Interviewer: The target is a phytocyanin domain, a cupredoxin from the sunflower Helianthus annuus.

Its sequence is: MTSLKLNLVVVTTIVVAYLHFPTTMASNNWIVGGPRGWIVPPNPDYYESWKKGKEFFNSDEYWFVFKNRSHNVIDVNKEAFDACDPNKDTNATYITETRTRGVVFMTAGIKYLICSHHCSKGHKIMIDVKESKEEW

The starting 69-residue minibinder is: MKIFDYDNEKDLIYYIEVFKELIKELKEILELGGPYDVGADEKDYKDMIKVLKEEIKELKKELKKVRAQ

Predicted complex (target, then binder):
């Protein structure tokens, strides 16, 4: 497993700028959806509100925590995401069926995650995953 | 994509360590009184801690099984 890489942020001088080291924020462990977890959203802005003010990186870990064990998580393409139909993506990846699971996205880009059972009710998220500047 | 597995001793140990760290972070937010995620309240944080504790309990059972055979 990728360890949390503790990098010292040196906030003092121009020498720090010349010898800039990656910060102690080598990776984050995100609970997708926050303290309520991976749920059918209680309102249309639930997942967007959770994403606000956050940056997501290909070095981060994304944890889909199920309070109610009636969901799944599928990584799909845009067509399948918009249609709420994983069969529209022949390369869909079933991250989990009904169990809490963690993932690391190895590449930057837009990631589309759905629960195929409740996608039409908004149980899906789009995450813009950025390329980490830190070495892994 | 890396997906952490339930039938691998290394991954099971990692799950437990991550969930313990997540519980610590959630407890710290509760101790500070926030800031909470938009639309979330103190009960949501307490409930997630309970969920993660139950997940750790189940992971330890799986780990015991993997180690036995």
């Amino acid at each position: 497993m990728t360890s949390l890489k503790l990098n010292l942020v040196v906030v003092t001088t121009i020498v720090v700028a010349y010898l800039h080291f990656p910060t102690t924020m080598a990776s984050n462990n995100w609970i997708v959806g926050g303290p309520r977890g991976w749920i059918v959203p209680p309102n249309p802005d639930y997942y967007e509100s959770w994403k606000k003010g956050k940056e997501f990186f290909n070095s981060d870990e994304y944890w889909f925590v199920f309070k109610n064990r009636s969901h799944n998580v599928i990584d799909v393409n845009k067509e399948a995401f918009d249609a709420c139909d994983p069969n529209k993506d022949t390369n869909a990846t079933y991250i989990t069926e009904t169990r809490t699971r963690g993932v690391v996205f190895m590449t930057a880009g837009i990631k589309y995650l759905i629960c195929s059972h409740h996608c039409s009710k908004g149980h899906k998220i789009m995450i813009d995953v950025k390329e980490s500047k830190e070495e892994w | 994509m890396k997906i952490f597995d339930y039938d691998n001793e290394k991954d099971l140990i990692y799950y437990i360590e991550v969930f313990k760290e997540l519980i610590k972070e959630l407890k710290e937010i509760l101790e500070l009184g926030g800031p909470y995620d938009v639309g979330a309240d103190e009960k949501d944080y307490k409930d997630m801690i309970k969920v993660l504790k139950e997940e750790i309990k189940e992971l330890k059972k799986e780990l015991k099984k993997v180690r036995a055979q």

Where does the binder sit?

Designer: Across target strands bearing Ile31, Glu61 and Trp63, and loops around Pro35 and Thr100. All structures and outcomes here are computed predictions, untested by experiment. Each trial edits the template, meaning the best design so far.

Interviewer: Summarise what Phe19Val does to binding.

Designer: Predicted binding is essentially unaltered, so the template stays. This first-helix position loses contact with target Trp63 and Thr100, though new polar contacts with target Arg99 may compensate.

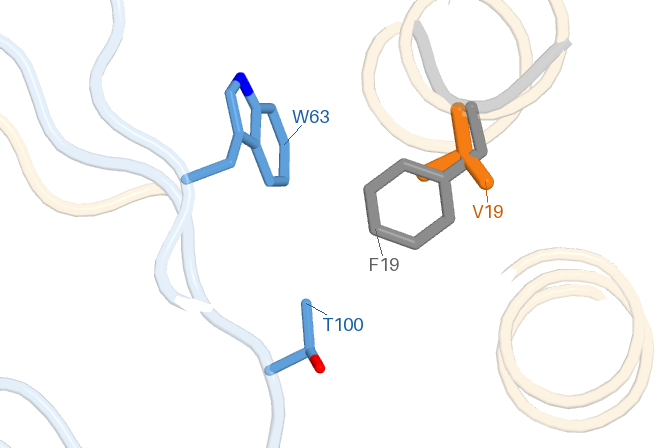
Phe19Val near target Trp63 and Thr100, with the old side chain gray, the new orange and target residues blue. Dashes in these pictures mark polar contacts in a single prediction; a bond that most other predictions lack is treated as absent in the text.

Interviewer: Asp44Tyr would impair recognition. True?

Designer: True, predicted recognition is far worse, and the edit is dropped. Both second-helix side chains lie against target Pro35 and Arg36, so losing a negative charge beside the arginine may be the cost. Binder Glu55 also loses its hydrogen bond to target Thr100.

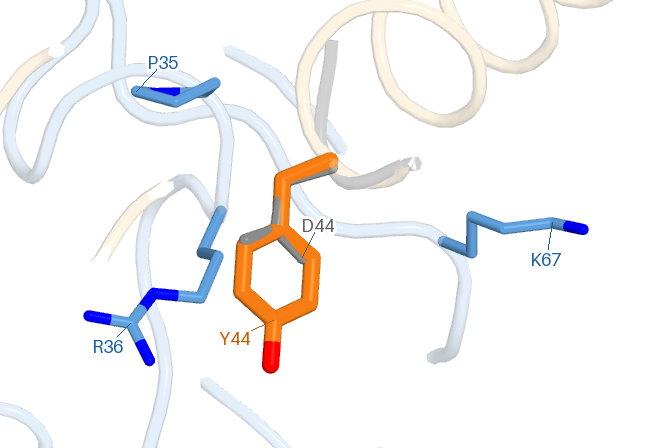
Asp44Tyr with target Pro35, Arg36 and Lys67.

Interviewer: Suppose Ile3Gln/Tyr14Phe is introduced. What happens?

Designer: Binding is expected to weaken, so neither is kept. In the opening loop, Gln3 retains target Ile95 but loses Arg101 and Val103. In the first helix, Phe14 lacks the hydroxyl that bonds to target Glu61. Binder Phe4 also loses contacts, and either edit could be responsible.

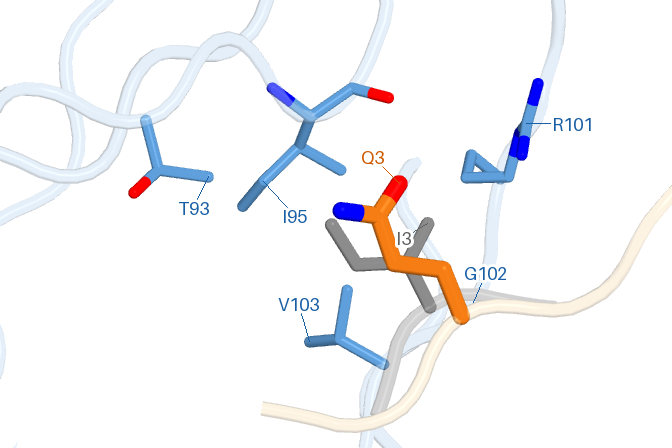
Ile3Gln with target Ile95, Arg101 and Val103.

Interviewer: Does Ile3Tyr/Phe4Met make the binder less effective?

Designer: No, it is modelled as about equally effective, and the template stands. Tyr3 touches only target Arg101, while Met4 gives up the ring's packing, including against target Trp63. The contacts don't explain this tolerance.

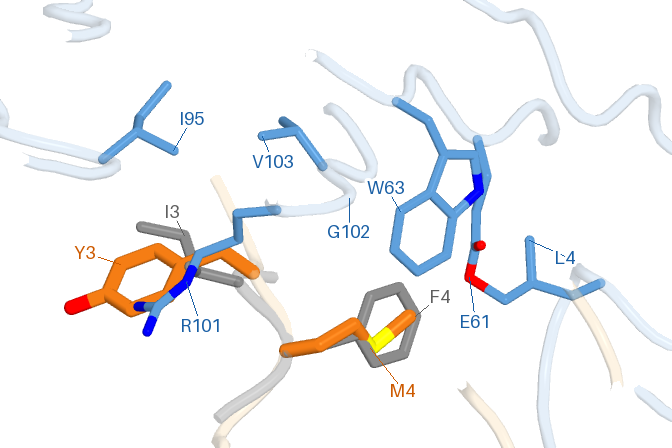
Ile3Tyr/Phe4Met with target Trp63, Ile95 and Arg101.

Interviewer: Is the binder improved by Met1Gly/Met48Leu?

Designer: It appears not; predicted binding worsens greatly, and both are discarded. Glycine removes the terminal side chain resting on target Asp75, Thr93, Ile95, Val103 and Phe105. Leu48, in the second helix, still meets target Ile31, Pro35 and Val65. The uncovered, largely hydrophobic patch is a plausible cause, though neither edit is isolated.

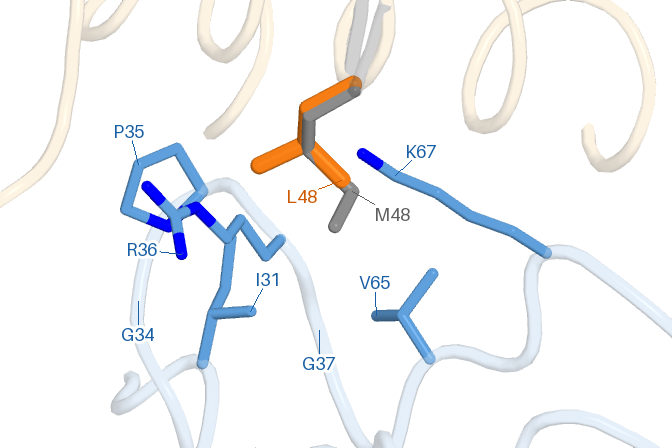
Met48Leu with target Ile31, Pro35 and Val65.

Interviewer: How does Lys2Tyr/Leu22Phe affect the favourability of binding?

Designer: It goes up in the prediction, making this the template. Position 2 keeps its backbone hydrogen bond to target Val104. In the first helix, leucine reaches only target Ile31, whereas Phe22 adds Asn29 and Trp63. The broader ring may cover this strand surface better, although the edits come together.

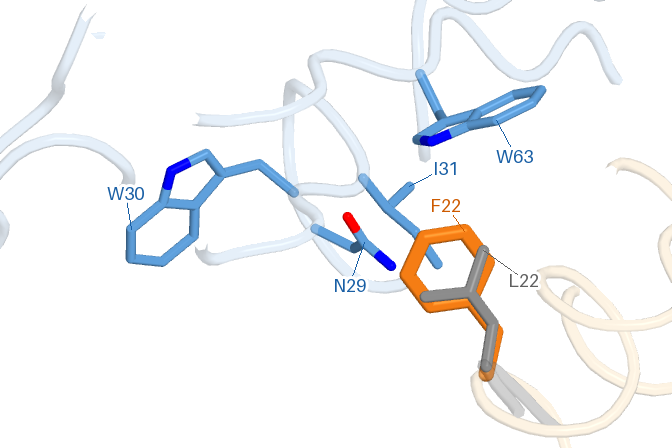
Leu22Phe with target Asn29, Ile31 and Trp63.

Interviewer: Sum up the effect of Met1Ile/Phe22Lys.

Designer: Reduced predicted binding, so the template holds. Ile1 loses target Thr93. Lys22 hydrogen-bonds to the backbone of target Asn29 but loses Trp63, possibly a poor exchange for aromatic packing.

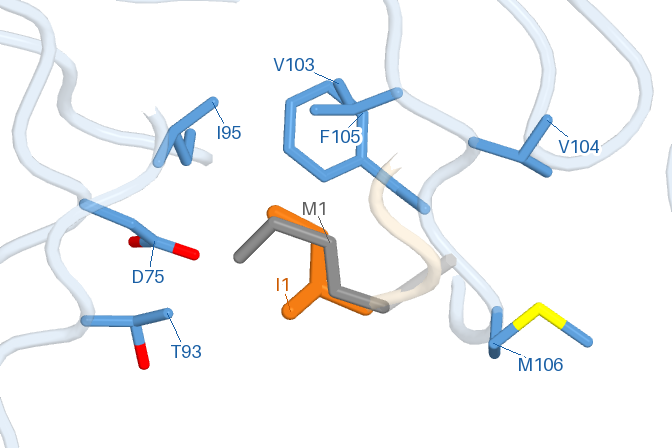
Met1Ile with target Thr93, Ile95 and Phe105.

Interviewer: Leu26His would impair recognition. Is that so?

Designer: No, recognition is predicted to improve, and His26 joins the template. Leucine at this first-helix position has no lasting target contact, and histidine only grazes target Ile31 and Pro35. Such light contact leaves the gain unexplained.

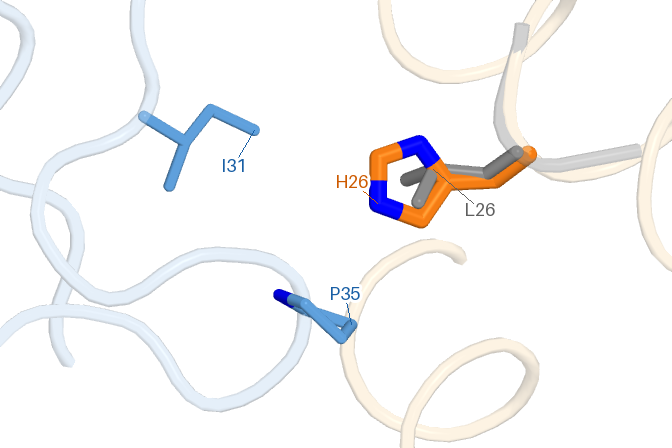
Leu26His with target Ile31 and Pro35.

Interviewer: What if Phe22Leu/Glu55Tyr is introduced?

Designer: Computed binding weakens, and the pair is dropped. Tyr55, in the second helix, hydrogen-bonds to target Phe66 and Thr100, but Leu22 loses target Asn29 and Trp63. Binder Ile3 and Phe4 also let go of target Arg101. The added bonds apparently cannot offset the losses.

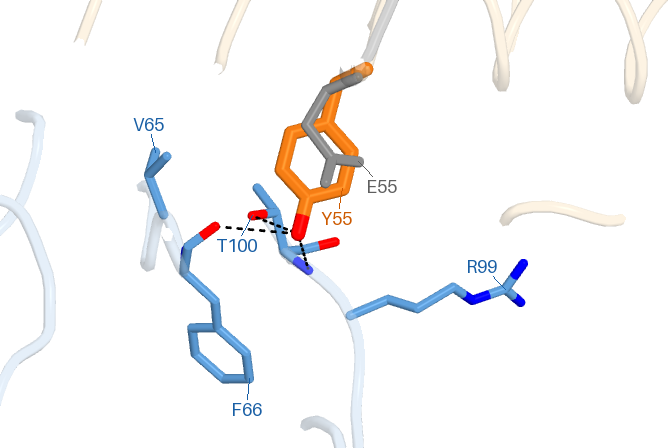
Glu55Tyr with target Phe66, Arg99 and Thr100.

Interviewer: Does Glu62Asp render the binder less effective?

Designer: No, predicted binding is similar, and the template is unchanged. Either acid forms a salt bridge from the second helix to target Arg99, so the shorter reach seems sufficient.

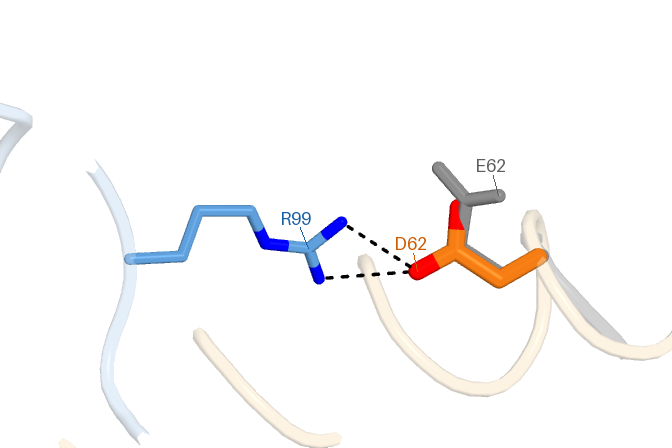
Glu62Asp with target Arg99.

Interviewer: Is Tyr14His/Tyr15Met an improvement?

Designer: It appears so in the prediction, and both enter the template. His14 keeps the hydrogen bond to target Glu61 while leaving Trp63; neighbouring Met15 keeps target Trp63 while leaving Arg101. Binder Val18, Leu52 and Glu55 gain contacts, so smaller side chains may let the helices settle better.

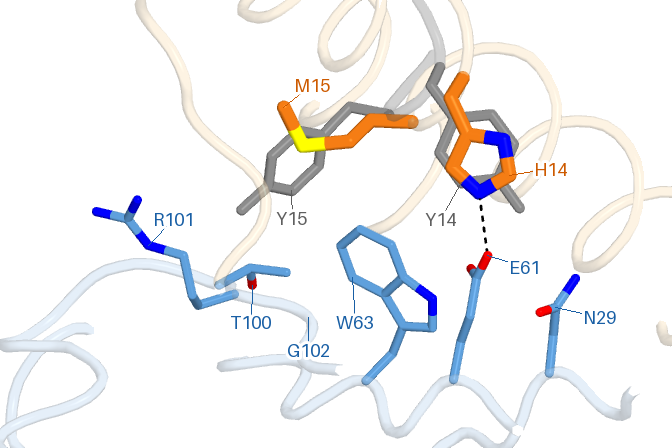
Tyr14His/Tyr15Met with target Glu61, Trp63 and Arg101.

Interviewer: How does Phe22Trp affect the thermodynamics of binding?

Designer: Computed favourability is about the same, so Phe22 stays. Tryptophan still covers target Ile31 and Trp63, adding a hydrogen bond to the Asn29 backbone but losing Trp30. Either aromatic seems to suit this surface.

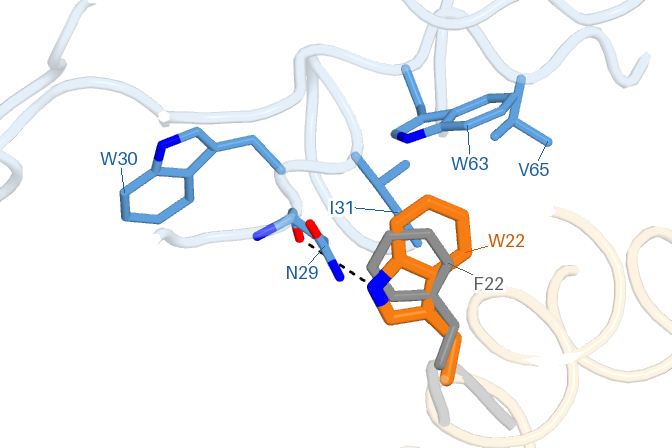
Phe22Trp with target Asn29, Trp30, Ile31 and Trp63.

Interviewer: Summarise the consequence of His14Asn/Tyr45Trp.

Designer: Reduced binding is predicted, and neither is retained. Trp45, in the second helix, rests on target Pro35 as tyrosine does. Asn14 scarcely reaches target Glu61 and loses the hydrogen bond, which may account for the decline.

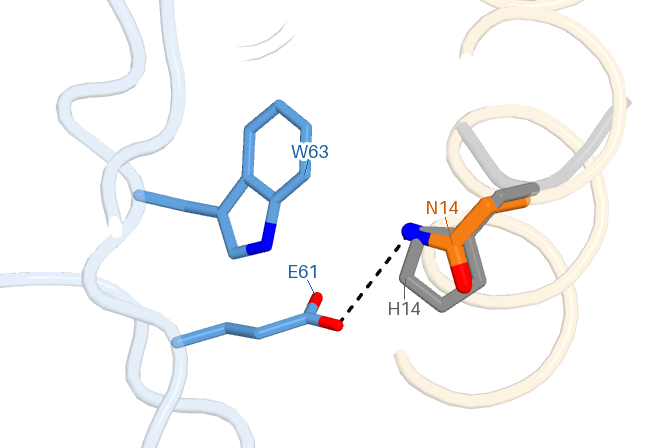
His14Asn with target Glu61 and Trp63.

Interviewer: Tyr2Asn/Glu62Arg would impair recognition. True?

Designer: Not true; modelled recognition stays steady, as does the template. Position 2 bonds to target Val104 through its backbone, which asparagine supplies equally well. Position 62 has no persistent target contact in this template or the variant.

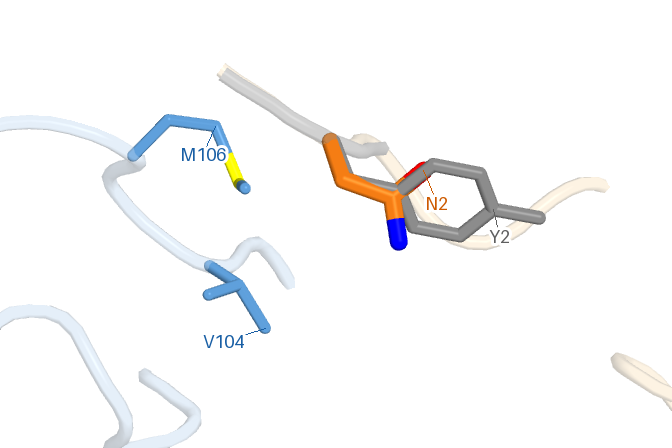
Tyr2Asn with target Val104 and Met106.

Interviewer: Suppose the binder carries Ala40Tyr.

Designer: Little change in binding is expected, so alanine stays. From the loop between the helices, tyrosine lies against target Pro35, Arg36 and Tyr46 and bonds to the Gly33 backbone, where alanine makes only faint contact. Binder Asp37 and Gly39 lose contacts, perhaps cancelling the gain.

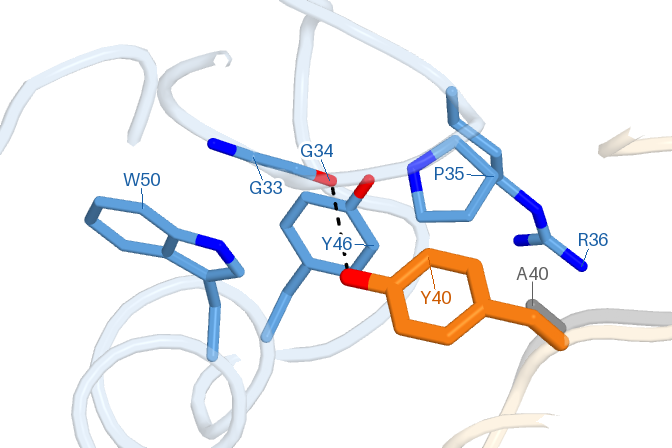
Ala40Tyr with target Gly33, Pro35, Arg36 and Tyr46.

Interviewer: Is the binder less effective with Tyr2His/Phe19Lys?

Designer: No, it is predicted to be about as effective, and the template remains. His2 preserves the backbone bond to target Val104, while Lys19 only brushes target Trp63 and Thr100. Again, the ring of binder Phe19 seems dispensable.

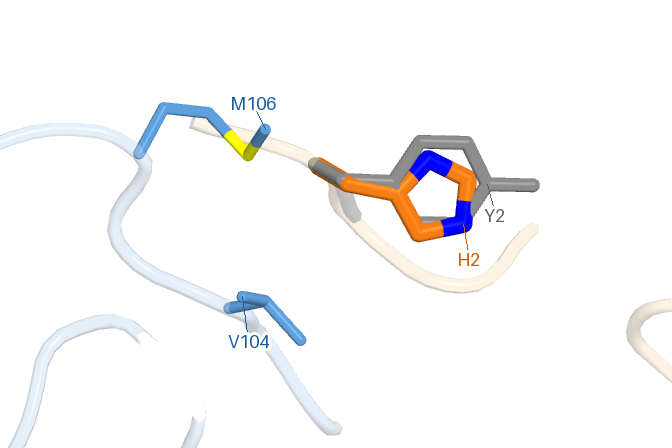
Tyr2His with target Val104 and Met106.

Interviewer: Does Met15Phe/Asp44Glu improve the binder?

Designer: Apparently not; computed binding hardly changes, and neither is adopted. Phe15 adds target Thr100 to its Trp63 contact. Glu44 keeps the negative charge and forms a salt bridge with target Arg36, consistent with an acid suiting this spot.

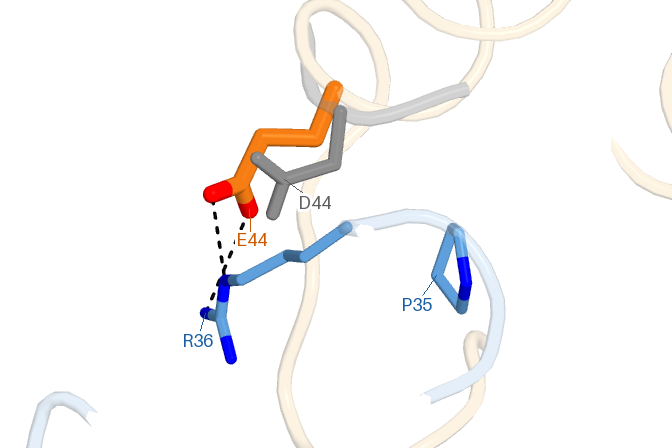
Asp44Glu with target Pro35 and Arg36.

Interviewer: How is the favourability of binding affected by Met15Val/Asp37Trp?

Designer: It is modelled as roughly unaffected, so the template stands. Val15 still touches target Trp63. In the connecting loop, Trp37 reaches beyond target Pro35 to Tyr46, Ser49 and Trp50, but binder Gly39 loses its bond to target Arg36, possibly an even trade.

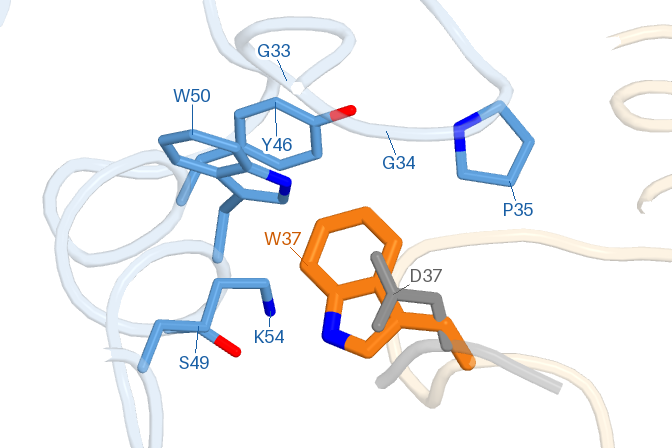
Asp37Trp with target Pro35, Tyr46, Ser49 and Trp50.

Interviewer: Sum up Tyr6Leu.

Designer: Predicted binding is much the same, and tyrosine stays. Leucine in this opening-loop position still lies against target Arg99 and Arg101, suggesting that tyrosine's hydrogen bond to the target Thr100 backbone adds little.

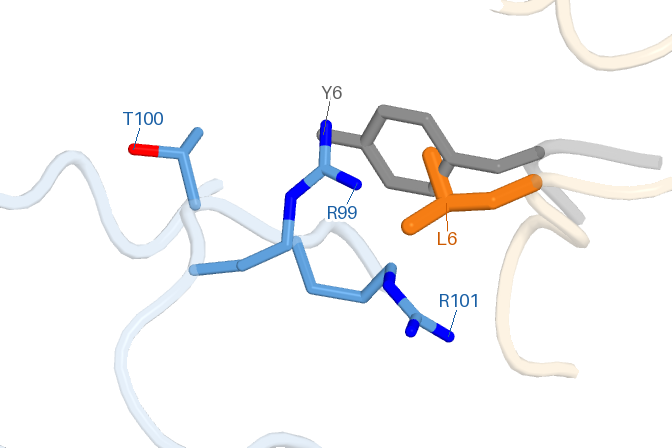
Tyr6Leu with target Arg99, Thr100 and Arg101.

Interviewer: Which design is best overall?

Designer: The one carrying Lys2Tyr/Tyr14His/Tyr15Met/Leu22Phe/Leu26His. It is predicted to bind far better than the start, with a confidently modelled interface.

Its sequence is: MYIFDYDNEKDLIHMIEVFKEFIKEHKEILELGGPYDVGADEKDYKDMIKVLKEEIKELKKELKKVRAQ

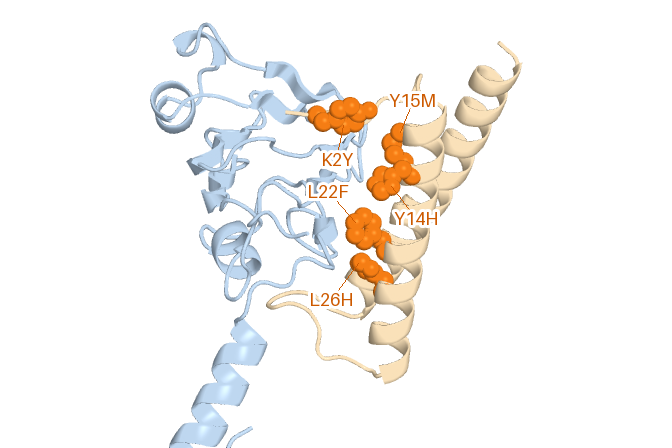
The final complex, with the target pale blue, the binder pale orange and side chains that differ from the start as orange spheres.

Interviewer: What does this target want from a binder?

Designer: The predictions favour an aromatic at binder position 22 over target Ile31 and Trp63, a hydrogen-bond donor at 14 that reaches target Glu61, and methionines at 1 and 48 on hydrophobic patches. Those inferences rest mostly on paired edits. Single edits support histidine at 26 and an acid at 44, beside target Arg36. Binder positions 2, 6, 15, 19 and 62 tolerate the substitutions tried, and extra aromatic bulk at 37 or 40 brings no clear gain.

The predictions argue against tyrosine at 44 and against combinations that strip the side chain from 1, remove the ring at 22 or break the hydrogen bond from 14.